Q: The target is bacterial RepA: MIRLAVKARGSEVQKTMAKYTKRRDKRGYEWKSAYREKEALMLERGYPEVSPHDFYRELFPAGSLQQEPEDGKGNIIATQIRPSGKGRTRQWVIDDSLKMLDKVIGDRFGLIPPISFYGKSHTKENAHELFAVVVDVDYVGKQQLKNLLKQFGNGVQLRPTYLVSSGKGVHLYYFLQEPVQLYRNREEVLAELKEAFIRRLWNDTSSIRPDSPDITGIYQGFRCVGSQSKLGADFPVKAYKLSENRYTLEDIKASIPSCKVDLAPLYEKPRRK

The starting binder is: GMSFDDYLDEIMNLQFMDSDVRRRARDSYDRHFREFRRLVRQGMSEPDALYERIKAMEEDPDADDDIVMLLFEFLLENL

Modelled complex:
């Protein structure tokens, strides 16, 4: 009796999973095609793909993360989200050797924020330094990517250091000249600047859904370069180098016409978390 | 294991830290989960009710595709 009920429920669960997988694959078909077109476009334009290890070494320069206990440096916190069977996340501390990157490279759903952390958890209380401002623009087709590359080339939009193809969208990485300490009194101004920058970059030329930008916070985790995108294992997250540029927060503000964000809090006395 | 609320909080905190988008999305997921329970109370099988709510979430502008996928898999395996 109990065995028959469990068997019947398990079979129904498997059928429902199959229906959902088939539906998701059907809905994603045009984006899989668009992914390949965007990949070809980046290669045609001569933008080099960068390996995940080289990308993260450039984002977090050698010596910027912990090498010895209590040396005052933070670490990368990578999150591995387990998609089935467990319903759990796992977090990995990645020090200056970057050896532990291999725990999330190739994974189904890995996240790395552009932030070093104290401690062992991806929390704003543990956040130490910001190494890049990263903007997620979603629903980016081939034409939208062409528009972005043109706007980077003609100076209409600030040229990122890296363009990361995340599947249906792009993550635009603006590497900072110096890491920015994430003191409590800076959180609001950084979030305001990032929102203004997202609204600048996510528009009717860069996205096919321009009216609903995803306003992500400064502590946002981003799909790990080298991990799978939402399109699946055959569609990895890839980083393409666009420039050698590194920016100040003032550079980012200056790139946003009529930006009202007041950066004065960045120069105030630090308040710790 | 983890409760639904604990799992949802964990994946949302990693995806939407410090964002007003997080609040709207959480309200949306809570609404869809309540409707899922209502459908089951009215006699729909749990897998069928879950599938119908996942379809509705896919059309919800406040619901993120990654989180919908993770929630579907979590809930389906914990039915």
């Amino acid at each position: 009796m109990i065995r028959l009920a469990v068997k019947a429920r398990g079979s129904e669960v498997q059928k429902t999973m199959a229906k959902y997988t088939k539906r998701r694959d059907k809905r994603g078909y045009e984006w899989k095609s668009a992914y390949r077109e965007k990949e070809a476009l980046m290669l045609e334009r001569g933008y080099p793909e960068v390996s995940p290890h080289d990308f993260y070494r450039e984002l977090f320069p050698a010596g910027s993360l912990q090498q010895e206990p209590e040396d005052g440096k933070g670490n990368i916190i990578a999150t591995q989200i387990r998609p089935s069977g467990k319903g759990r996340t796992r977090q990995w501390v990645i020090d200056d050797s970057l050896k532990m990157l291999d725990k999330v490279i190739g994974d189904r759903f890995g996240l790395i924020p552009p932030i070093s952390f104290y401690g062992k958890s991806h929390t704003k209380e543990n956040a130490h330094e910001l190494f890049a401002v990263v903007v997620d623009v979603d629903y980016v087709g081939k034409q939208q990517l062409k528009n972005l590359l043109k706007q980077f080339g003609n100076g209409v939009q600030l040229r990122p250091t890296y363009l990361v193809s995340s599947g249906k969208g792009v993550h635009l990485y603006y590497f900072l000249q110096e890491p920015v300490q994430l003191y409590r009194n800076r959180e609001e101004v950084l979030a305001e600047l990032k929102e203004a920058f997202i609204r600048r970059l996510w528009n009717d030329t860069s996205s096919i859904r321009p009216d609903s930008p995803d306003i992500t916070g400064i502590y946002q985790g981003f799909r790990c370069v080298g991990s799978q995108s939402k399109l699946g294992a055959d569609f990895p997250v890839k980083a393409y180098k666009l420039s050698e540029n590194r920016y100040t927060l003032e550079d980012i503000k200056a790139s946003i016409p009529s930006c009202k964000v007041d950066l004065a809090p960045l120069y105030e006395k630090p308040r710790r978390k | 294991g983890m409760s639904f609320d604990d799992y949802l909080d964990e994946i949302m905190n990693l995806q939407f830290m410090d964002s007003d988008v997080r609040r709207r999305a959480r309200d949306s997921y809570d609404r869809h989960f309540r409707e899922f329970r209502r459908l089951v109370r009215q006699g729909m099988s749990e897998p069928d009710a879950l599938y119908e709510r996942i379809k509705a979430m896919e059309e919800d502008p406040d619901a993120d595709d990654d989180i919908v996928m993770l929630l579907f898999e979590f809930l389906l395996e914990n039915l």

A: All structures and binding effects described here are computed predictions, not laboratory measurements.

Q: Binder Gln15 makes a backbone hydrogen bond to target Gln220, and Tyr51 rests against target Thr16, Lys19, Tyr20 and Arg23. Would p.Gln15Met/p.Tyr51Phe change binding?

A: Yes, predicted binding is stronger, and this becomes the parent sequence for subsequent mutants. The binder shifts, with Met15 meeting target Phe109 and Phe51 meeting target Glu12, Val13 and Thr16. Less polar side chains may suit these patches, though neither mutation can be credited alone.

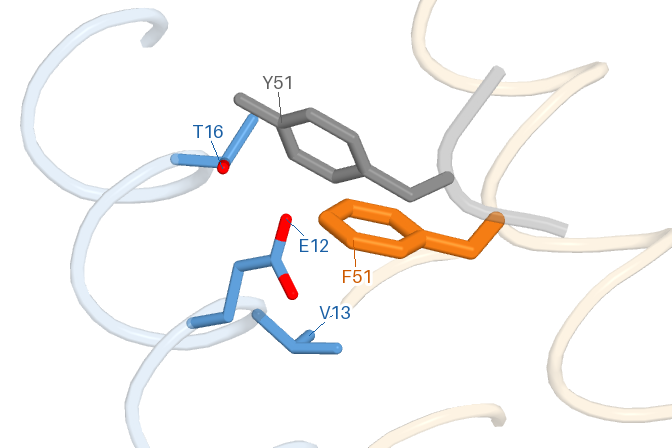
Binder p.Tyr51Phe is shown with the old side chain gray, the new one orange, and target Glu12, Val13 and Thr16 blue. Throughout, dashed lines are the polar contacts of just the one model drawn; the text goes by what most predictions agree on, which may be fewer bonds.

Q: In binder helix 4, Leu70 touches target Ile81, Arg82, Pro83 and Phe109, while Phe72 touches target Thr16, Met17 and Tyr20. Does p.Leu70His/p.Phe72Val leave affinity intact?

A: No, predicted affinity drops sharply. No reliable pose emerges, but disrupting two hydrophobic contacts is a plausible cause.

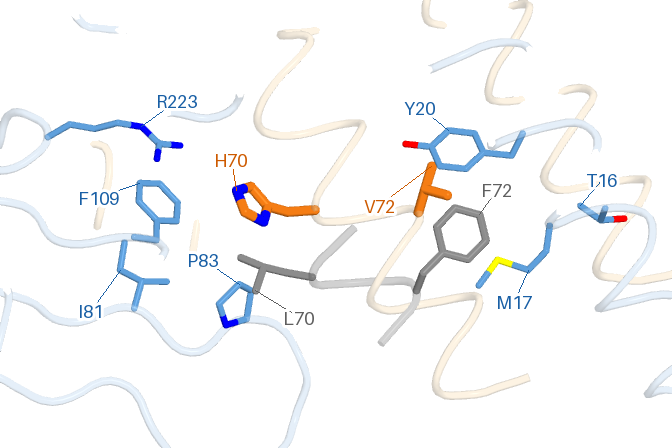
Binder p.Leu70His/p.Phe72Val appears with target Met17, Tyr20, Ile81 and Phe109.

Q: Asp48, in binder helix 3, forms a salt bridge with target Arg9. Is p.Asp48Glu tighter or looser than the parent sequence?

A: Neither, by prediction, so Asp48 stays. Glu48 reaches target Val6 and Ala8, hydrogen-bonding to the latter's backbone, which may offset the lost bridge.

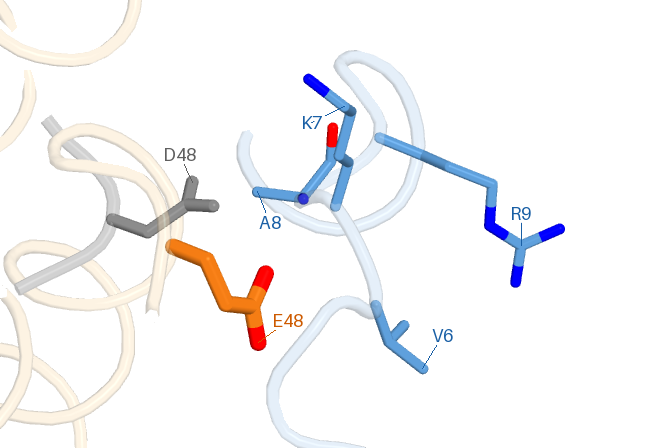
Binder p.Asp48Glu appears with target Val6, Ala8 and Arg9.

Q: Would p.Asp48Leu, replacing that same partner of target Arg9, bind any differently?

A: Yes, more weakly in the model. Leu48 only grazes Arg9, suggesting that this spot prefers an acidic side chain.

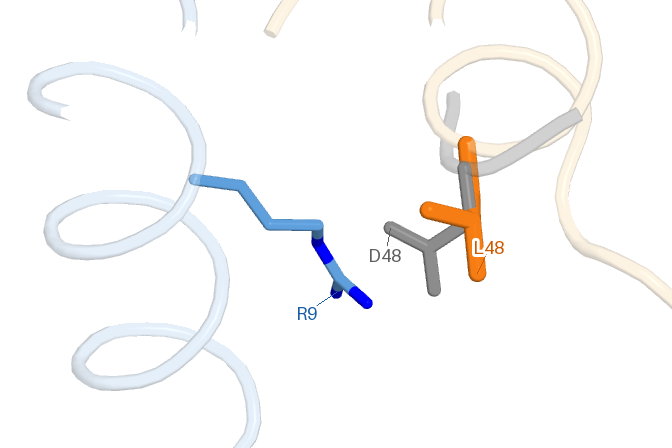
Binder p.Asp48Leu appears with target Arg9.

Q: In binder helix 1, Tyr7 contacts target Ser84, and Met17 contacts target His122. Does affinity survive p.Tyr7Gln/p.Met17Thr?

A: No, computed affinity falls steeply. Without a dependable pose, the contacts cannot explain why.

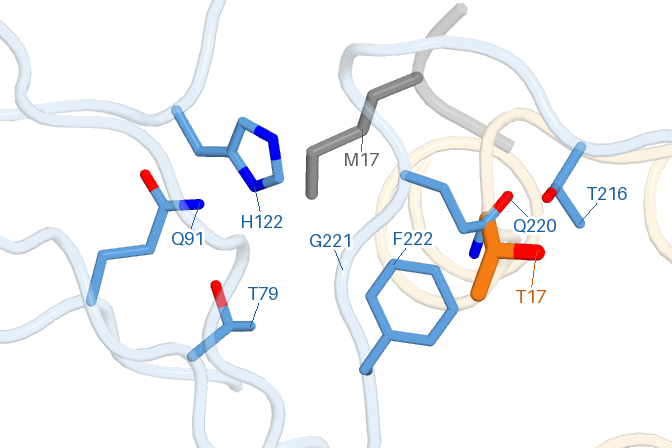
Binder p.Met17Thr is overlaid on the parent pose near target Thr79, His122 and Gln220.

Q: Binder loop residue Asp18 pairs with target Lys124 and hydrogen-bonds to the target backbone at Ile218 and Tyr219. Is p.Asp18Gly tighter or looser?

A: Neither; predicted affinity matches the parent sequence, which is kept. Gly18 makes no lasting contact, so those interactions appear dispensable.

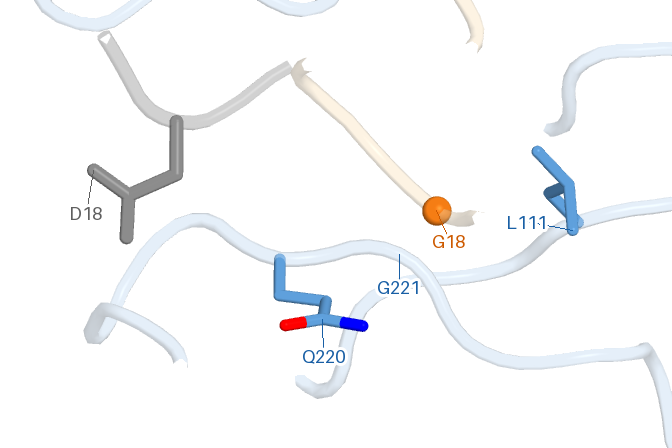
Binder p.Asp18Gly appears with target Leu111, Gln220 and Gly221.

Q: Binder Ser19 has no stable target partner, while Leu76 lies against target Val13 and Gln14. Would p.Ser19Asp/p.Leu76Tyr alter binding?

A: Yes, modelled binding is far weaker, and the pose is uncertain. Tyrosine might crowd the target helix, or the added loop charge might interfere.

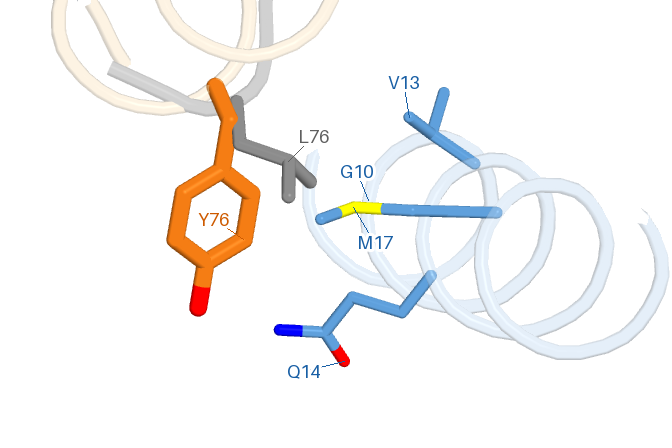
Binder p.Leu76Tyr is overlaid on the parent pose near target Val13 and Gln14.

Q: Binder Glu10 brushes target Gly87 and Thr89, and Phe72 covers target Thr16, Met17 and Tyr20. Does p.Glu10His/p.Phe72Trp preserve affinity?

A: No, expected affinity drops. Tryptophan may be too bulky, but with two mutations and no trustworthy pose, that is conjecture.

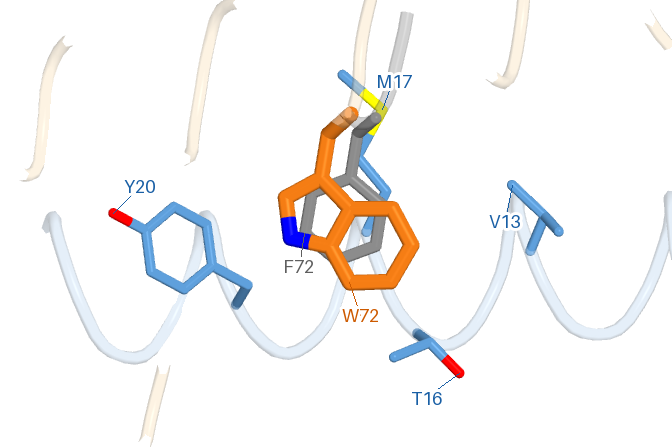
Binder p.Phe72Trp appears with target Thr16, Met17 and Tyr20.

Q: Binder Asp65 engages three target residues, hydrogen-bonding to Tyr20, touching Arg24 and pairing with Arg27. With Phe72 also replaced, is p.Asp65Val/p.Phe72Leu tighter or looser?

A: Looser, by prediction. Val65 still touches target Tyr20 and Arg24 but loses both polar bonds, and Leu72 no longer reaches Tyr20. Either loss could matter.

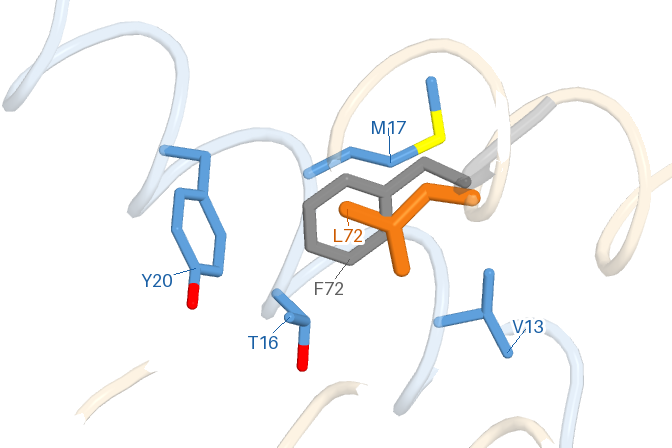
Binder p.Phe72Leu appears with target Thr16, Met17 and Tyr20.

Q: Binder loop residue Arg22 skims target Asp214 and Ile215, while Val68 in helix 4 meets target Tyr20. Would p.Arg22Ser/p.Val68Ile bind differently?

A: Yes, more strongly in the model, making it the parent sequence. Ser22 hardly reaches target Asp214, Ile68 stays against target Tyr20, and binder Phe16 and Met17 gain backbone hydrogen bonds to target Gln220 and Gly221. Fuller packing or a resettled loop could be responsible.

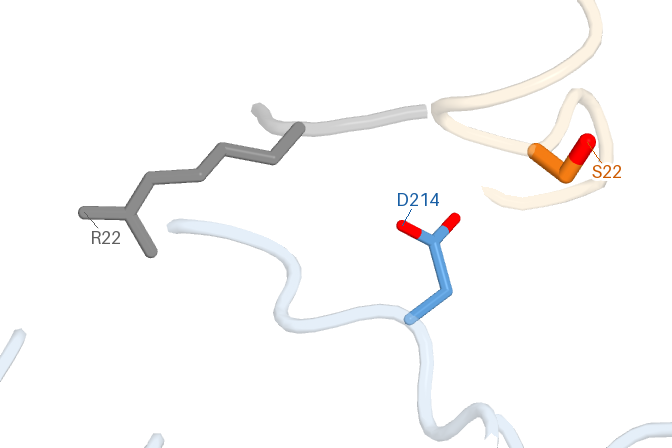
Binder p.Arg22Ser appears with target Asp214.

Q: Binder Met2 leans on target Arg88, and Glu58 in helix 3 on target Tyr20. Does p.Met2Glu/p.Glu58Met leave affinity intact?

A: Yes, predicted affinity is essentially unchanged, and the pair is not adopted. Glu2 forms a salt bridge with target Arg88, while Met58 adds target Thr16 and a backbone hydrogen bond to target Arg23, apparently with little net benefit.

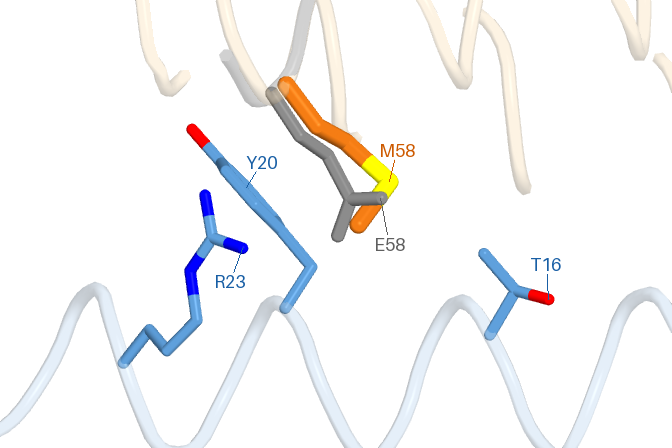
Binder p.Glu58Met appears with target Thr16, Tyr20 and Arg23.

Q: Asp66, in binder helix 4, forms salt bridges with target Arg223 and Lys230. Is p.Asp66Glu tighter or looser?

A: Tighter, as computed, and it joins the parent sequence. Glu66 keeps both bridges and adds contact with target Phe109, probably because its extra methylene extends its reach.

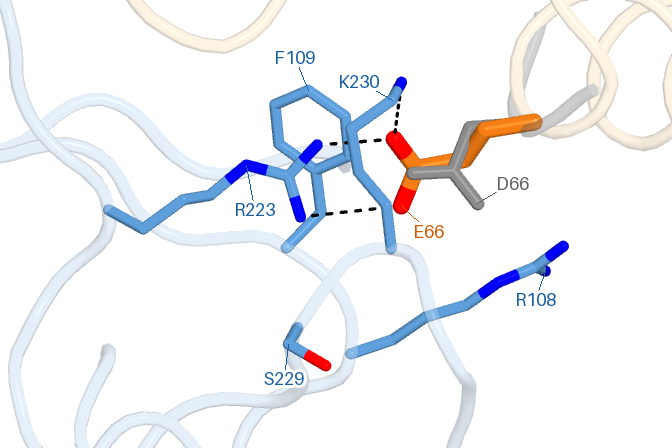
Binder p.Asp66Glu appears with target Phe109, Arg223 and Lys230.

Q: Binder Asp18 now touches target Leu111 and pairs with target Arg223. Would p.Asp18Asn make a difference?

A: No, essentially none is predicted, so Asp18 remains. Asn18 still touches target Leu111 without the salt bridge, again suggesting this charge is optional.

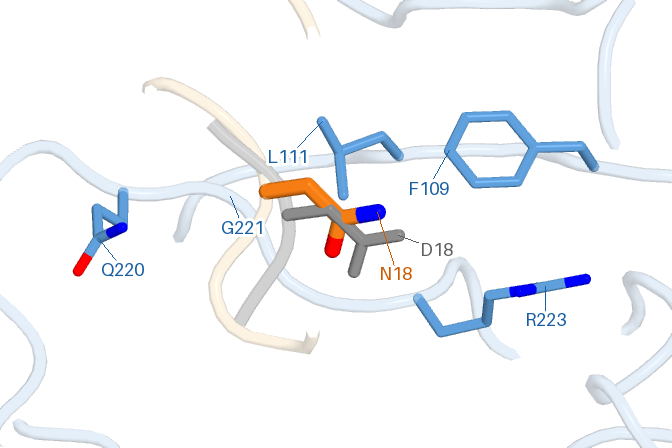
Binder p.Asp18Asn appears with target Leu111 and Arg223.

Q: Binder Glu10 now touches target Arg88 and hydrogen-bonds to target Thr89, while loop residue Asp64 pairs with target Lys230. Does affinity hold with p.Glu10Asp/p.Asp64Tyr?

A: No, modelled affinity drops. Asp10 trades the Thr89 bonds for a salt bridge with target Arg88. Tyr64 hydrogen-bonds to target Lys230, but that lysine loses its bridges to binder positions 64 and 66, which may contribute.

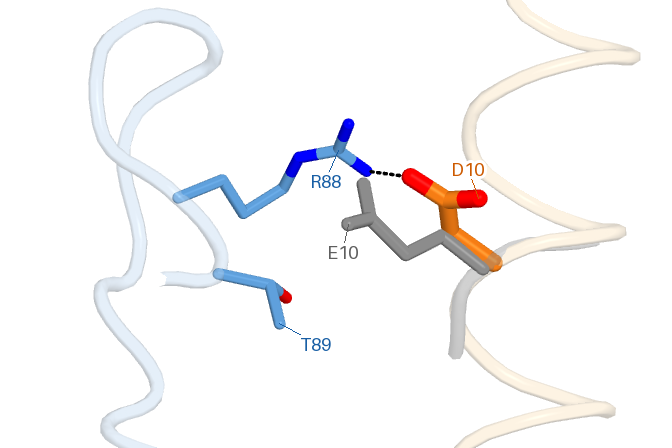
Binder p.Glu10Asp appears with target Arg88 and Thr89.

Q: Binder Leu76 still sits against target Val13 and Gln14. Is p.Leu76Ala tighter or looser?

A: Looser, in the prediction. Ala76 scarcely reaches either residue, so a methyl group is probably too small to cover this patch.

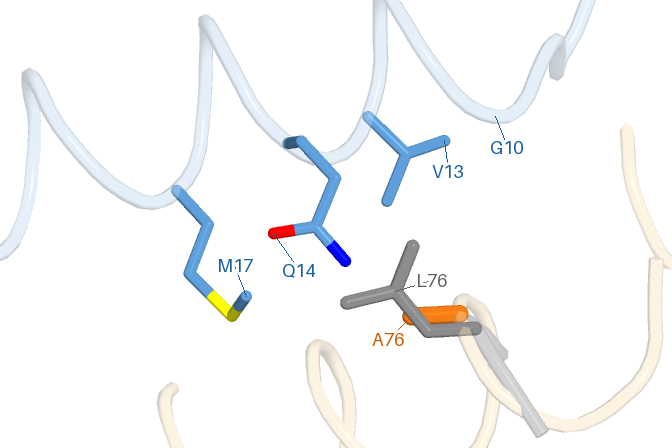
Binder p.Leu76Ala appears with target Val13 and Gln14.

Q: Binder Tyr7 now rests on target Gly87. Would p.Tyr7Glu change binding?

A: Yes, predicted binding strengthens, and the mutation is kept. Glu7 only brushes target Ser84 and Gly85, while binder Leu14 and Glu73 gain contacts with target Thr79 and Pro83. An acid may suit this basic target loop, but Glu7's own contacts do not explain the gain.

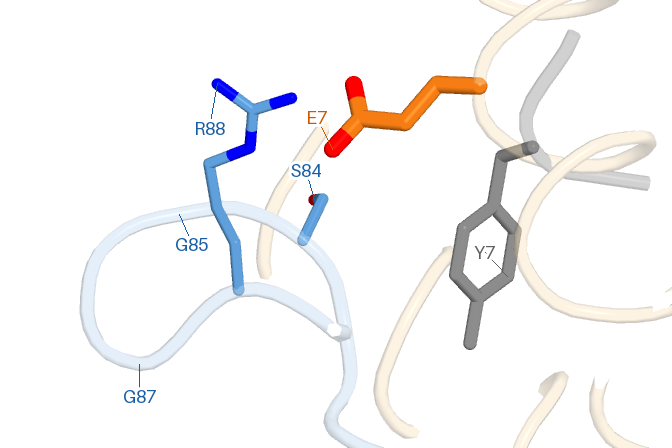
Binder p.Tyr7Glu appears with target Ser84, Gly85, Gly87 and Arg88.

Q: With binder Glu7 skimming that loop and Phe72 on target Thr16, Met17 and Tyr20, does p.Glu7Asp/p.Phe72Leu leave affinity intact?

A: No, computed affinity drops greatly. Asp7 grazes target Arg88, and Leu72 retains only target Met17. Losing the aromatic ring is a likely cause, though no mutant isolates it.

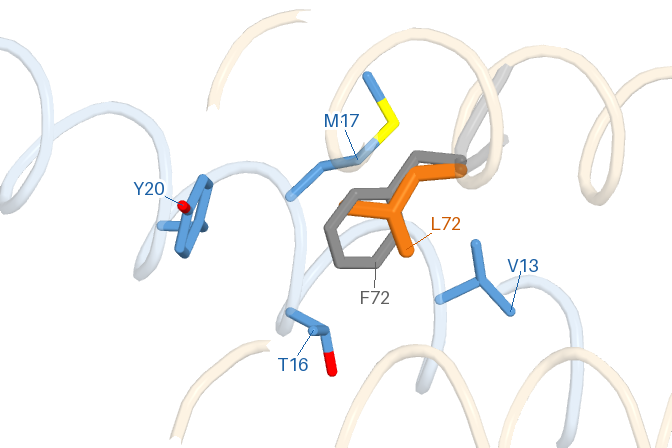
Binder p.Phe72Leu appears with target Val13, Thr16, Met17 and Tyr20.

Q: Which design ranks highest overall?

A: The one carrying p.Tyr7Glu/p.Gln15Met/p.Arg22Ser/p.Tyr51Phe/p.Asp66Glu/p.Val68Ile, predicted to bind far better than the start: GMSFDDELDEIMNLMFMDSDVSRRARDSYDRHFREFRRLVRQGMSEPDALFERIKAMEEDPDADDEIIMLLFEFLLENL

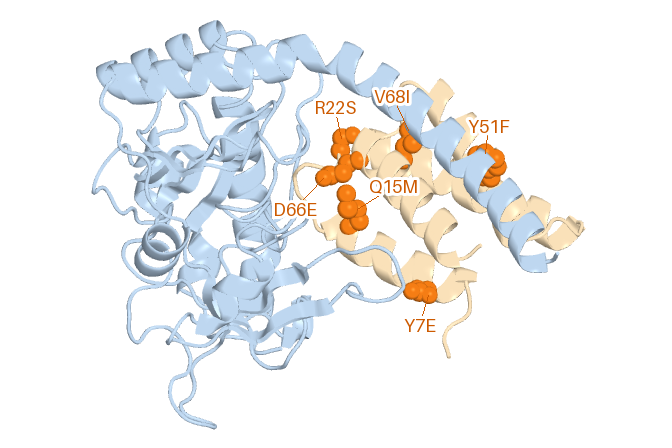
The final complex shows the target in pale blue and the binder in pale orange, with side chains differing from the start as orange spheres.

Q: What does RepA want from a binder?

A: The predictions favor hydrophobic side chains along the target helix bearing Val13, Thr16, Met17 and Tyr20, supplied by binder Phe51, Ile68, Phe72 and Leu76. Binder Met15 and Leu70 cover a second patch around target Ile81. Of these positions, only 76 is varied alone.

They also favor acids facing the target's basic residues: binder Asp48 at Arg9, Asp64 at Lys230, Asp65 at Arg27 and Glu66 at Arg223. Glutamate outranks aspartate at binder position 66 and tyrosine at 7, whereas 48 accepts either acid and 18 tolerates losing its charge.

They disfavor leucine at binder position 48 and alanine at 76. Every mutant replacing binder Phe72 also fares worse, as do those replacing Met17, Asp64, Asp65 or Leu70 or putting tyrosine at 76, although those warnings all rest on paired mutations.